# Redesigning a minibinder for a head-to-tail connector protein

The target is a head-to-tail connector protein from Caudoviricetes.

Target sequence: MSDRIESIVIDALNAYFKPTISDEGSAMIARSILAALKDNRIALVELPEAKENWDGSMTVWPVTQSWRGEPYRDGEVNIRPSDGKIVGNGVSNPCDSPSDARSYAAALLAAAAAAERGDSHE

Starting binder sequence: GGGYSPEGKLAAALAALALILDYPAKNSGSPSAKNLFVPVEITRETLEIAKEFFESYLKELEENPNLTEEDKVIKKFVKASIKMIEKKLKK

Predicted complex (target, then binder):
């Protein structure tokens, strides 16, 4: 969880500051940034890539989920064309695991961000 | 150090994060950074507070005659961060 986000931040630091900052320096700075966020109850979230639905008529954000500990069919989040509201389709309630809950939250955040930009309309 | 407030430390972290995440999408070829969501709006005020924090930190580092190797890395990062923030504030 935190290891992947830390790696993304390290890679971003390296891309921007190298050769000025060593790999060890980037890791140290990444940890300091993430600690400051955690101390303030701010979580970074990796968002899923947007996809088109089956017939290409709509943008969706996938929700990775499981059932009884085994991979299950993805749910989807989309912005409903008729009224701009954000809806989840095929997402289990309850979520089978914390990982599934995180995937759903990430998809909701991705859709919310897109709706705020206005770039999800067809 | 001596000028550090919780608000300044947070603002500095958010500013640095926003700047580095906006940049590498062009140069890294990695889609992962583009997909990292920061759930707090980075305002002009946030950038100004972050700059004050970094300038205070830089002053302390420049006045310390006994910088460790770690301190030297931090100093380079702080200088670069101030420059990036100043560039962003000019928009």
């Amino acid at each position: 969880m935190s290891d992947r986000i830390e790696s993304i931040v390290i890679d971003a630091l390296n891309a921007y500051f190298k050769p000025t900052i060593s790999d060890e320096g980037s890791a140290m700075i990444a940890r300091s940034i993430l600690a400051a966020l955690k101390d303030n109850r701010i979580a970074l979230v990796e968002l899923p890539e947007a996809k088109e639905n089956w017939d290409g008529s709509m943008t969706v954000w996938p929700v990775t989920q499981s059932w009884r500990g085994e991979p299950y069919r993805d749910g989807e989040v989309n912005i409903r064309p008729s009224d701009g509201k954000i809806v989840g389709n095929g997402v289990s309630n309850p979520c089978d695991s914390p990982s599934d809950a995180r995937s759903y939250a990430a998809a909701l955040l991705a859709a919310a961000a897109a709706a705020e930009r206005g770039d999800s309309h067809e | 150090g001596g000028g550090y407030s919780p608000e300044g430390k947070l603002a500095a972290a958010l500013a640095a994060l926003a700047l580095i995440l906006d940049y590498p999408a062009k140069n890294s070829g990695s889609p992962s950074a583009k997909n990292l969501f920061v759930p707090v709006e980075i305002t002009r005020e946030t950038l100004e507070i972050a700059k004050e924090f970094f300038e205070s930190y830089l002053k302390e580092l420049e006045e310390n005659p006994n910088l460790t190797e770690e301190d030297k890395v931090i100093k380079k990062f702080v200088k670069a961060s101030i420059k990036m923030i100043e560039k962003k504030l000019k928009k």

Every structure and every effect on binding described here is a computed prediction rather than a measurement.

## Variant 1

The binder's replacements are Pro39 to Val, in a loop touching target Ile42, and Glu70 to Asp, in helix 4 against target Met28. Their predicted effect on binding is strongly detrimental, so the starting design remains the running best. No reliable bound structure emerges. Proline's rigid ring may brace the loop, though either replacement could be responsible.

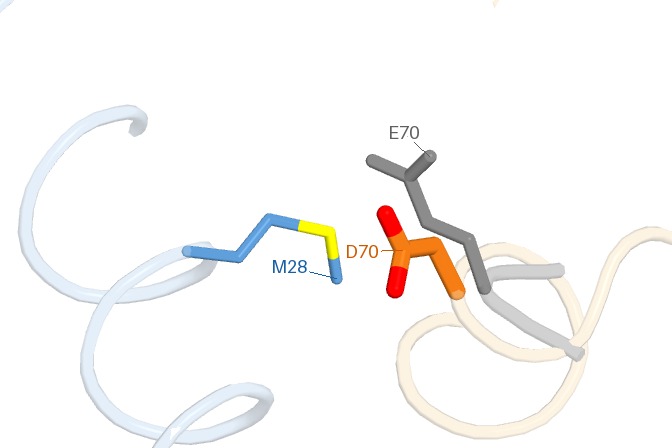
Binder Glu70 to Asp beside target Met28, with the old side chain gray, the new one orange and the target blue. Dashes in these pictures mark polar contacts in a single prediction; some don't hold up in repeat predictions, and the text doesn't count them.

## Variant 2

Leu10 to Val shortens a helix 1 residue touching target Asn40 and Ile42, while Lys76 to Glu reverses a charge beside target Thr20. The short version: likely worse binding, and neither is kept. Val10 loses target Ile42, and Glu76 only grazes target Thr20. Thinner packing at either site might explain the decline.

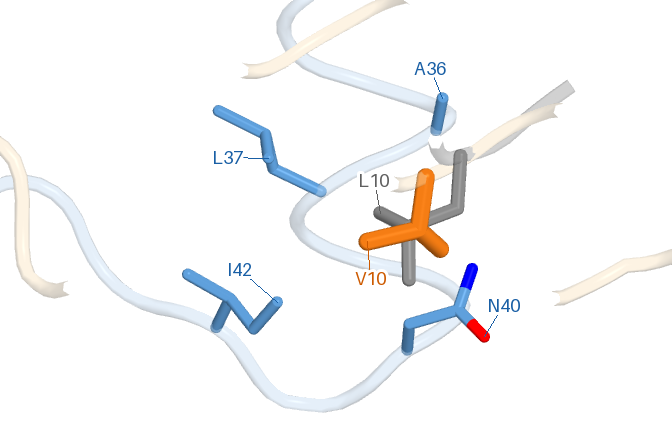
Binder Leu10 to Val near target Leu37, Asn40 and Ile42.

## Variant 3

Leu10 to Ala trims the same leucine, and Phe37 to Glu replaces a loop ring lying against target Val45, Leu47 and Leu109. Put simply, this binder is predicted to stick far less tightly and is dropped. Its position on the target becomes uncertain, plausibly because glutamate brings a charge into a greasy patch.

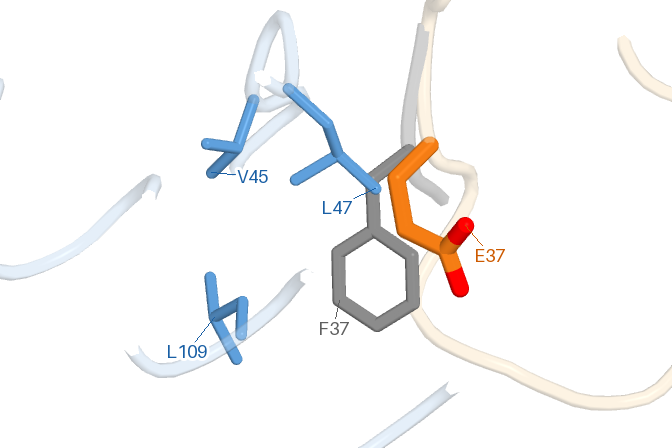
Binder Phe37 to Glu beside target Val45, Leu47 and Leu109.

## Variant 4

Pro24 to Phe enlarges a helix 1 residue facing target Ala12. Phe77 to Val shrinks a helix 4 residue nestled among target Leu13, Phe17, Ile21 and Ile29. The computed verdict is a much worse binder, so both are discarded. With no dependable complex to inspect, crowding at 24 and a cavity at 77 are both possible causes.

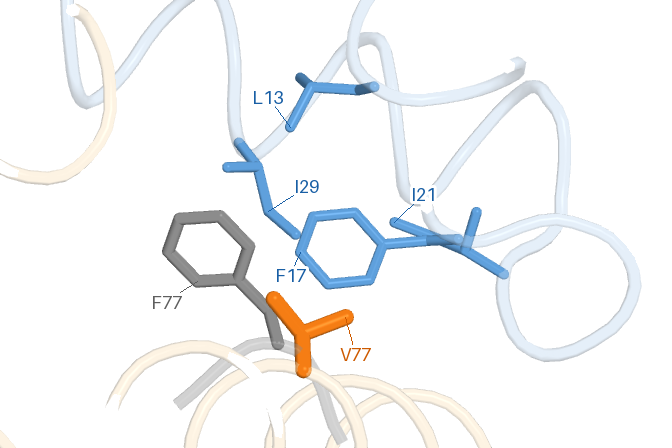
Binder Phe77 to Val among target Leu13, Phe17, Ile21 and Ile29.

## Variant 5

In helix 1, Leu17 to Arg changes a contact with target Val9, Ile33 and Leu44, and Pro24 to Gly removes the ring beside target Ala12. The modelled effect is severely detrimental, and the running best stands. No convincing binding arrangement appears. Burying arginine among hydrophobic residues is probably costly, and glycine may loosen the helix.

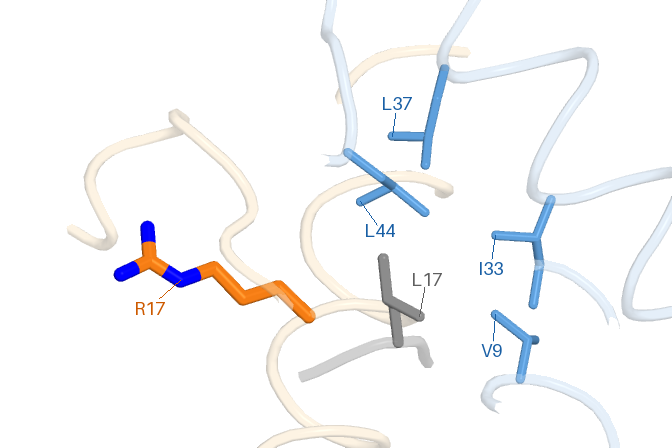
Binder Leu17 to Arg among target Val9, Ile33 and Leu44.

## Variant 6

Ala13 to Glu adds a charge beside target Ile33. The binder's Ser32 to Gly removes a helix 2 side chain that hydrogen-bonds to target Arg4 and touches target Ile8. In short, binding is predicted to stay about the same, and neither is adopted. Glu13 still meets target Ile33. Gly32 loses the hydrogen bond, but binder Ser30 gains one to the backbone of target Ile8, perhaps compensating.

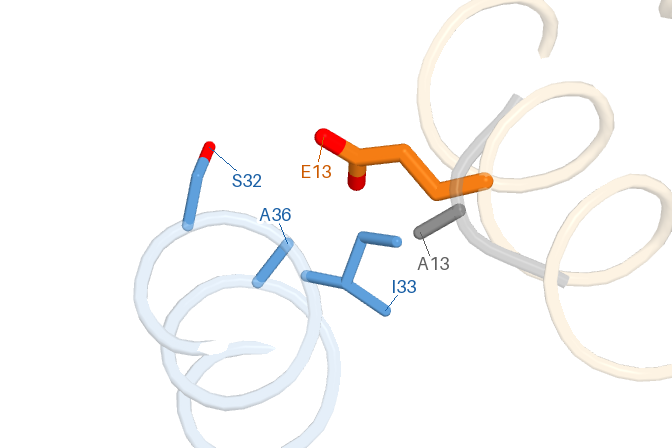
Binder Ala13 to Glu near target Ile33 and Ala36.

## Variant 7

Pro24 to Leu and Pro39 to Ala replace the prolines resting on target Ala12 and Ile42, respectively. This binder is expected to hold on much less tightly and is set aside. It cannot be placed reliably on the target. Extra bulk at 24, a floppier loop at 39, or both could be to blame.

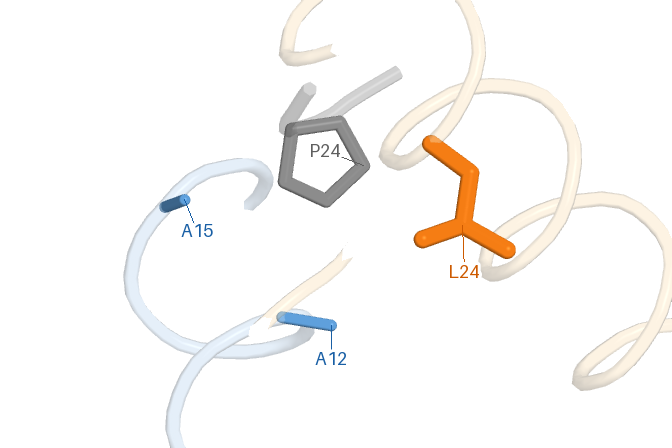
Binder Pro24 to Leu, overlaid on the earlier design's pose, near target Ala12 and Ala15.

## Variant 8

Ala13 to Phe puts a ring against target Ile33, while Phe77 to Met takes one from the pocket around target Phe17 and Ile29. The prediction is a far worse binder, and neither carries forward. The bound structure is unresolved. Phe13 may be too large, or flexible methionine may fill the pocket poorly.

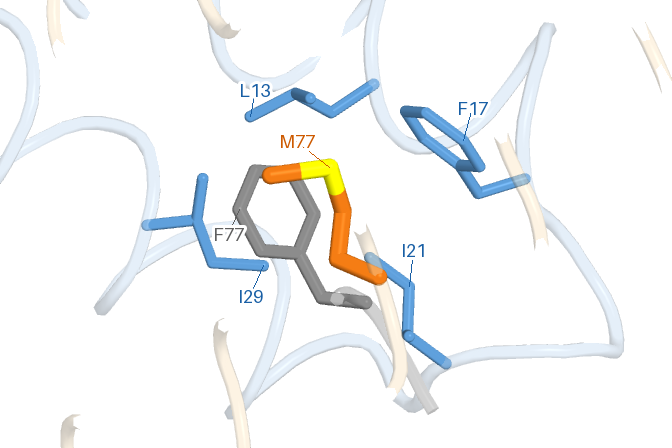
Binder Phe77 to Met among target Leu13, Phe17, Ile21 and Ile29.

## Variant 9

Asn35 to Ile alters a helix 2 residue that shares a backbone hydrogen bond with target Leu47, and Glu70 to Asp shortens the side chain on target Met28. The predicted effect is detrimental, so both are dropped. Asp70 keeps its contact, while Ile35 now leans on target Ile5, Ile8 and Glu46. The Leu47 bond disappears, as does the backbone bond from binder Phe37 to target Val45, suggesting that this pairing matters more than the added packing.

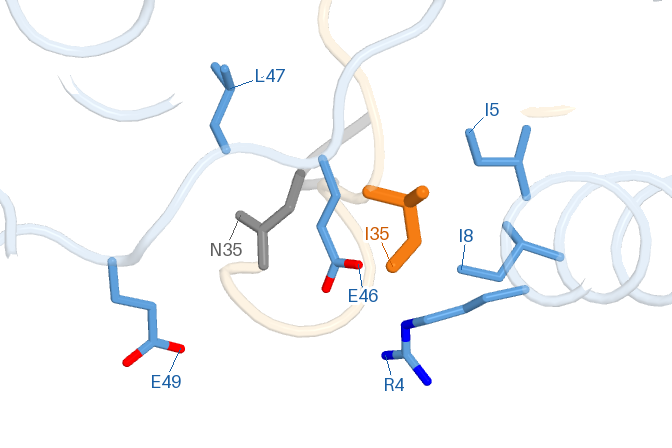
Binder Asn35 to Ile near target Ile5, Ile8, Glu46 and Leu47.

## Variant 10

Phe37 to Leu and Val40 to Leu change the loop, where the former touches target Val45, Leu47 and Leu109 and the latter target Ile42. The short version: weaker predicted binding, and neither is kept. Leu37 retains its backbone bond to target Val45 but no longer packs there, and Leu40 finds no lasting partner. The loop may fit less snugly.

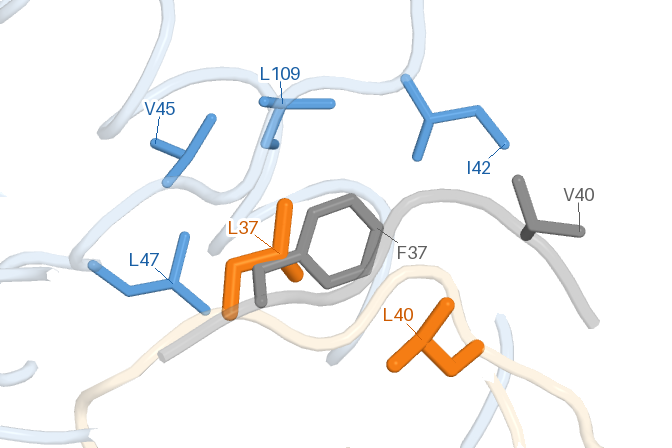
Binder Phe37 to Leu and Val40 to Leu with target Ile42, Val45, Leu47 and Leu109.

## Variant 11

Leu10 to Ile reshapes the side chain on target Asn40 and Ile42, and Glu70 to Pro changes the one on target Met28. Put simply, the modelled grip loosens, leaving the running best unchanged. Ile10 loses target Ile42, and binder Ala13 loses target Ile33. Pro70 keeps its contact but may strain helix 4.

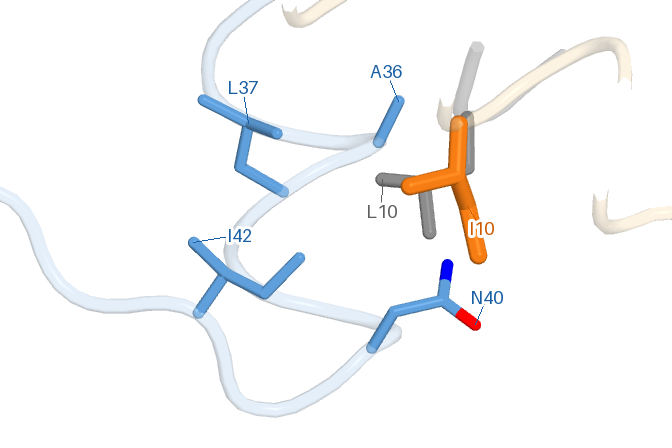
Binder Leu10 to Ile near target Leu37, Asn40 and Ile42.

## Variant 12

Val38 to Leu lengthens a loop residue that only brushes target Leu44, and Ala80 to Lys extends a helix 4 residue touching target Phe17. The computed verdict is a better binder, which becomes the running best. Leu38 now sits against target Leu44, while Lys80 lies along target Tyr16 and hydrogen-bonds to its backbone. Longer reach probably helps, though the two contributions cannot be separated.

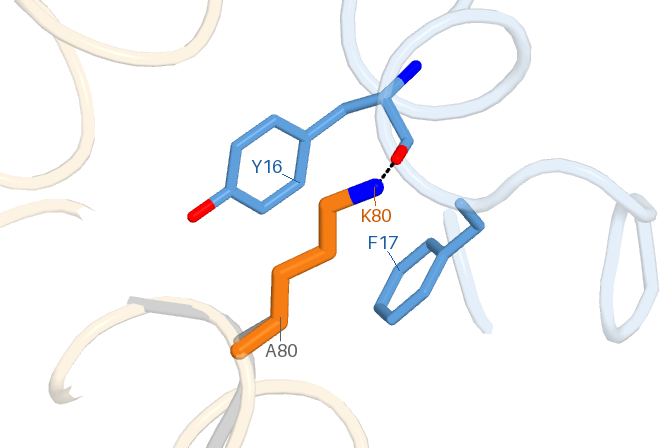
Binder Ala80 to Lys beside target Tyr16 and Phe17.

## Variant 13

Asn35 to His replaces a residue now hydrogen-bonded to target Leu47 and Glu49, and Pro39 to Val replaces the ring on target Ile42 and Ala43. The predicted effect is strongly detrimental, and both are rejected. No trustworthy complex forms, consistent with this stretch of the binder needing a precise shape.

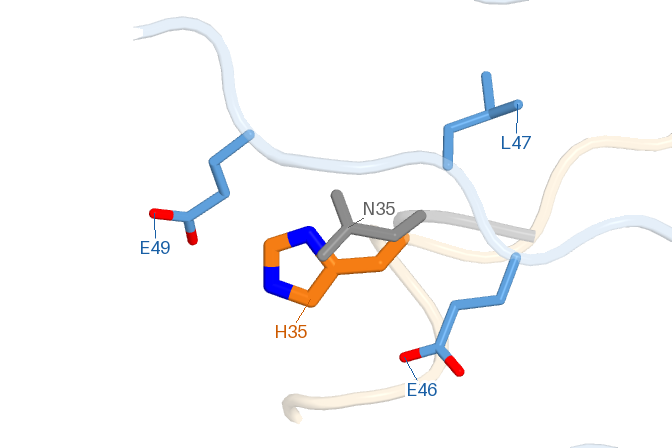
Binder Asn35 to His near target Glu46, Leu47 and Glu49.

## Variant 14

Leu14 to Ile and Pro24 to Ala change helix 1 where it meets target Leu37 and Ala12, respectively. In short, predicted binding improves, and both join the running best. Ala24 keeps its contact, while Ile14 only skims target Leu37 and Ile42. Elsewhere, binder Leu38 gains target Leu37, but binder Phe77 loses target Leu13. Alanine may suit the helix better than proline, though the contacts give no clear explanation.

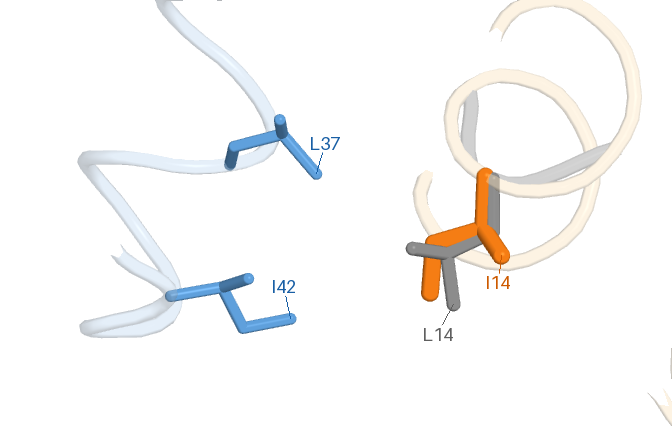
Binder Leu14 to Ile beside target Leu37 and Ile42.

## Variant 15

Ala24 to Leu and Ser32 to Phe enlarge binder residues touching target Ala12 and Ile8, respectively. This binder is expected to stick less tightly and is not kept. Leu24 additionally reaches target Asp11, and Phe32 reaches target Arg4. Both new partners are charged, so they may offer little to greasy side chains.

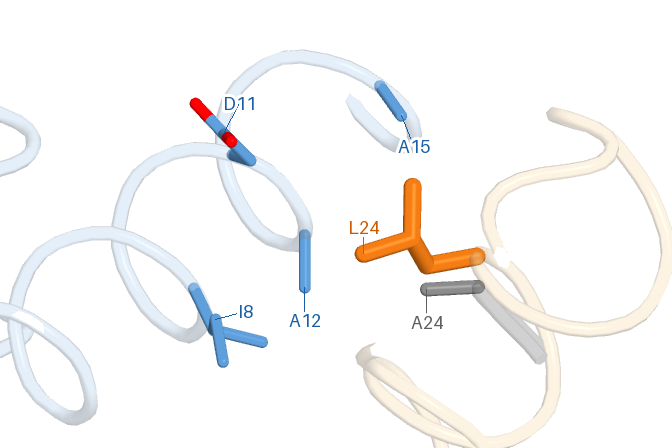
Binder Ala24 to Leu near target Asp11, Ala12 and Ala15.

## Variant 16

Leu10 to Ala trims the contact with target Asn40 and Ile42, while Ile20 to Thr adds a hydroxyl beside target Ala12 and Leu13. The prediction is a roughly neutral change, so the running best stands. Thr20 keeps both partners, and Ala10 scarcely reaches target Asn40. Binder Ile14 settles onto target Ile42, possibly covering for the missing leucine.

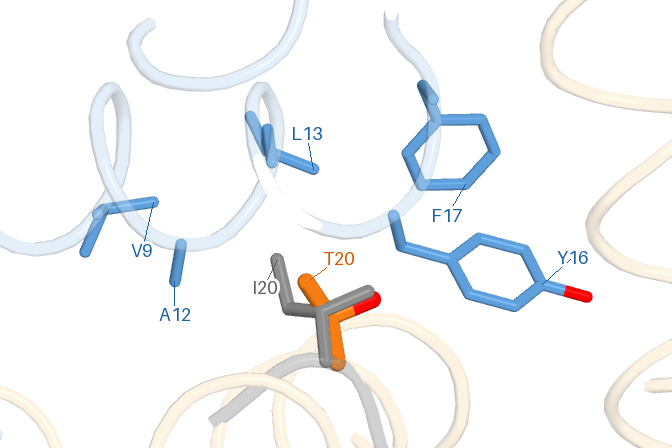
Binder Ile20 to Thr near target Ala12, Leu13 and Tyr16.

## Variant 17

In helix 4, Val73 to Ile enlarges a residue on target Gly25 and Met28, and Ser81 to Thr enlarges one that grazes target Phe17. The predicted effect is about neutral, and neither is adopted. Ile73 adds target Ile21 and Thr81 hydrogen-bonds to target Tyr16, but binder Lys76 loses target Thr20, perhaps offsetting the gains.

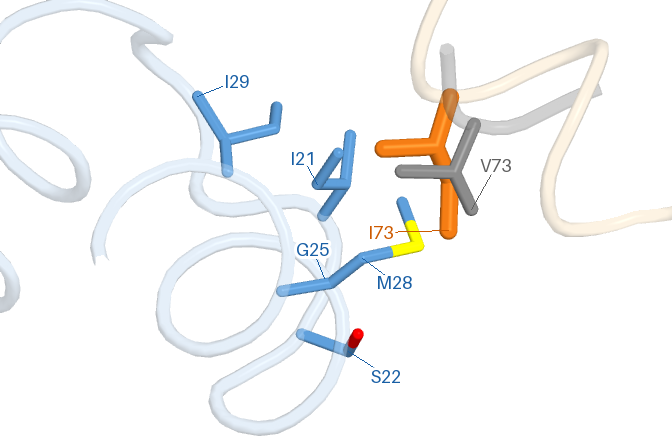
Binder Val73 to Ile near target Ile21, Gly25 and Met28.

## What this target wants from a binder

The best design overall is variant 14, predicted to bind far better than the start. It carries Leu14 to Ile, Pro24 to Ala, Val38 to Leu and Ala80 to Lys.

Final binder sequence: GGGYSPEGKLAAAIAALALILDYAAKNSGSPSAKNLFLPVEITRETLEIAKEFFESYLKELEENPNLTEEDKVIKKFVKKSIKMIEKKLKK

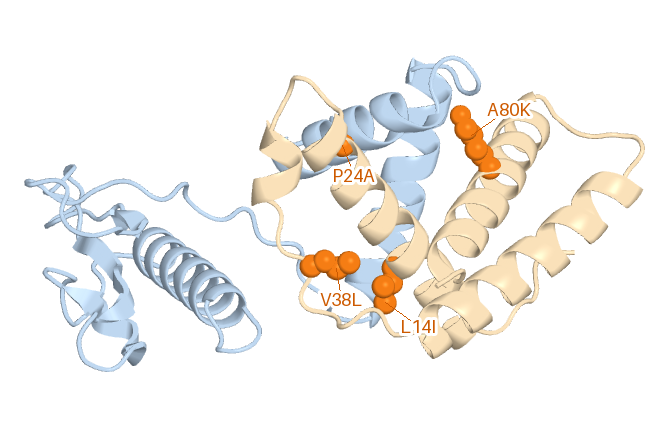
The final complex, with the target pale blue, the binder pale orange and the replaced side chains as orange spheres.

The predictions favor hydrophobic packing on the target's helices: binder Leu17 against target Val9, Ile33 and Leu44, and aromatic Phe77 against target Phe17 and Ile29. They also favor backbone pairing of binder Asn35 and Phe37 with target Leu47 and Val45, followed by a leucine at 38 and a rigid proline at 39. A small alanine at 24 suits target Ala12, while a long lysine at 80 reaches the backbone of target Tyr16.

Because replacements came in pairs, these preferences are inferences. Binder positions 10, 13, 20, 32, 73 and 81 each tolerate some change in the right combination. The predictions argue against charge at 17 or 37, bulk at 24, losing the rings at 37, 39 or 77, and replacing Asn35 or Glu70.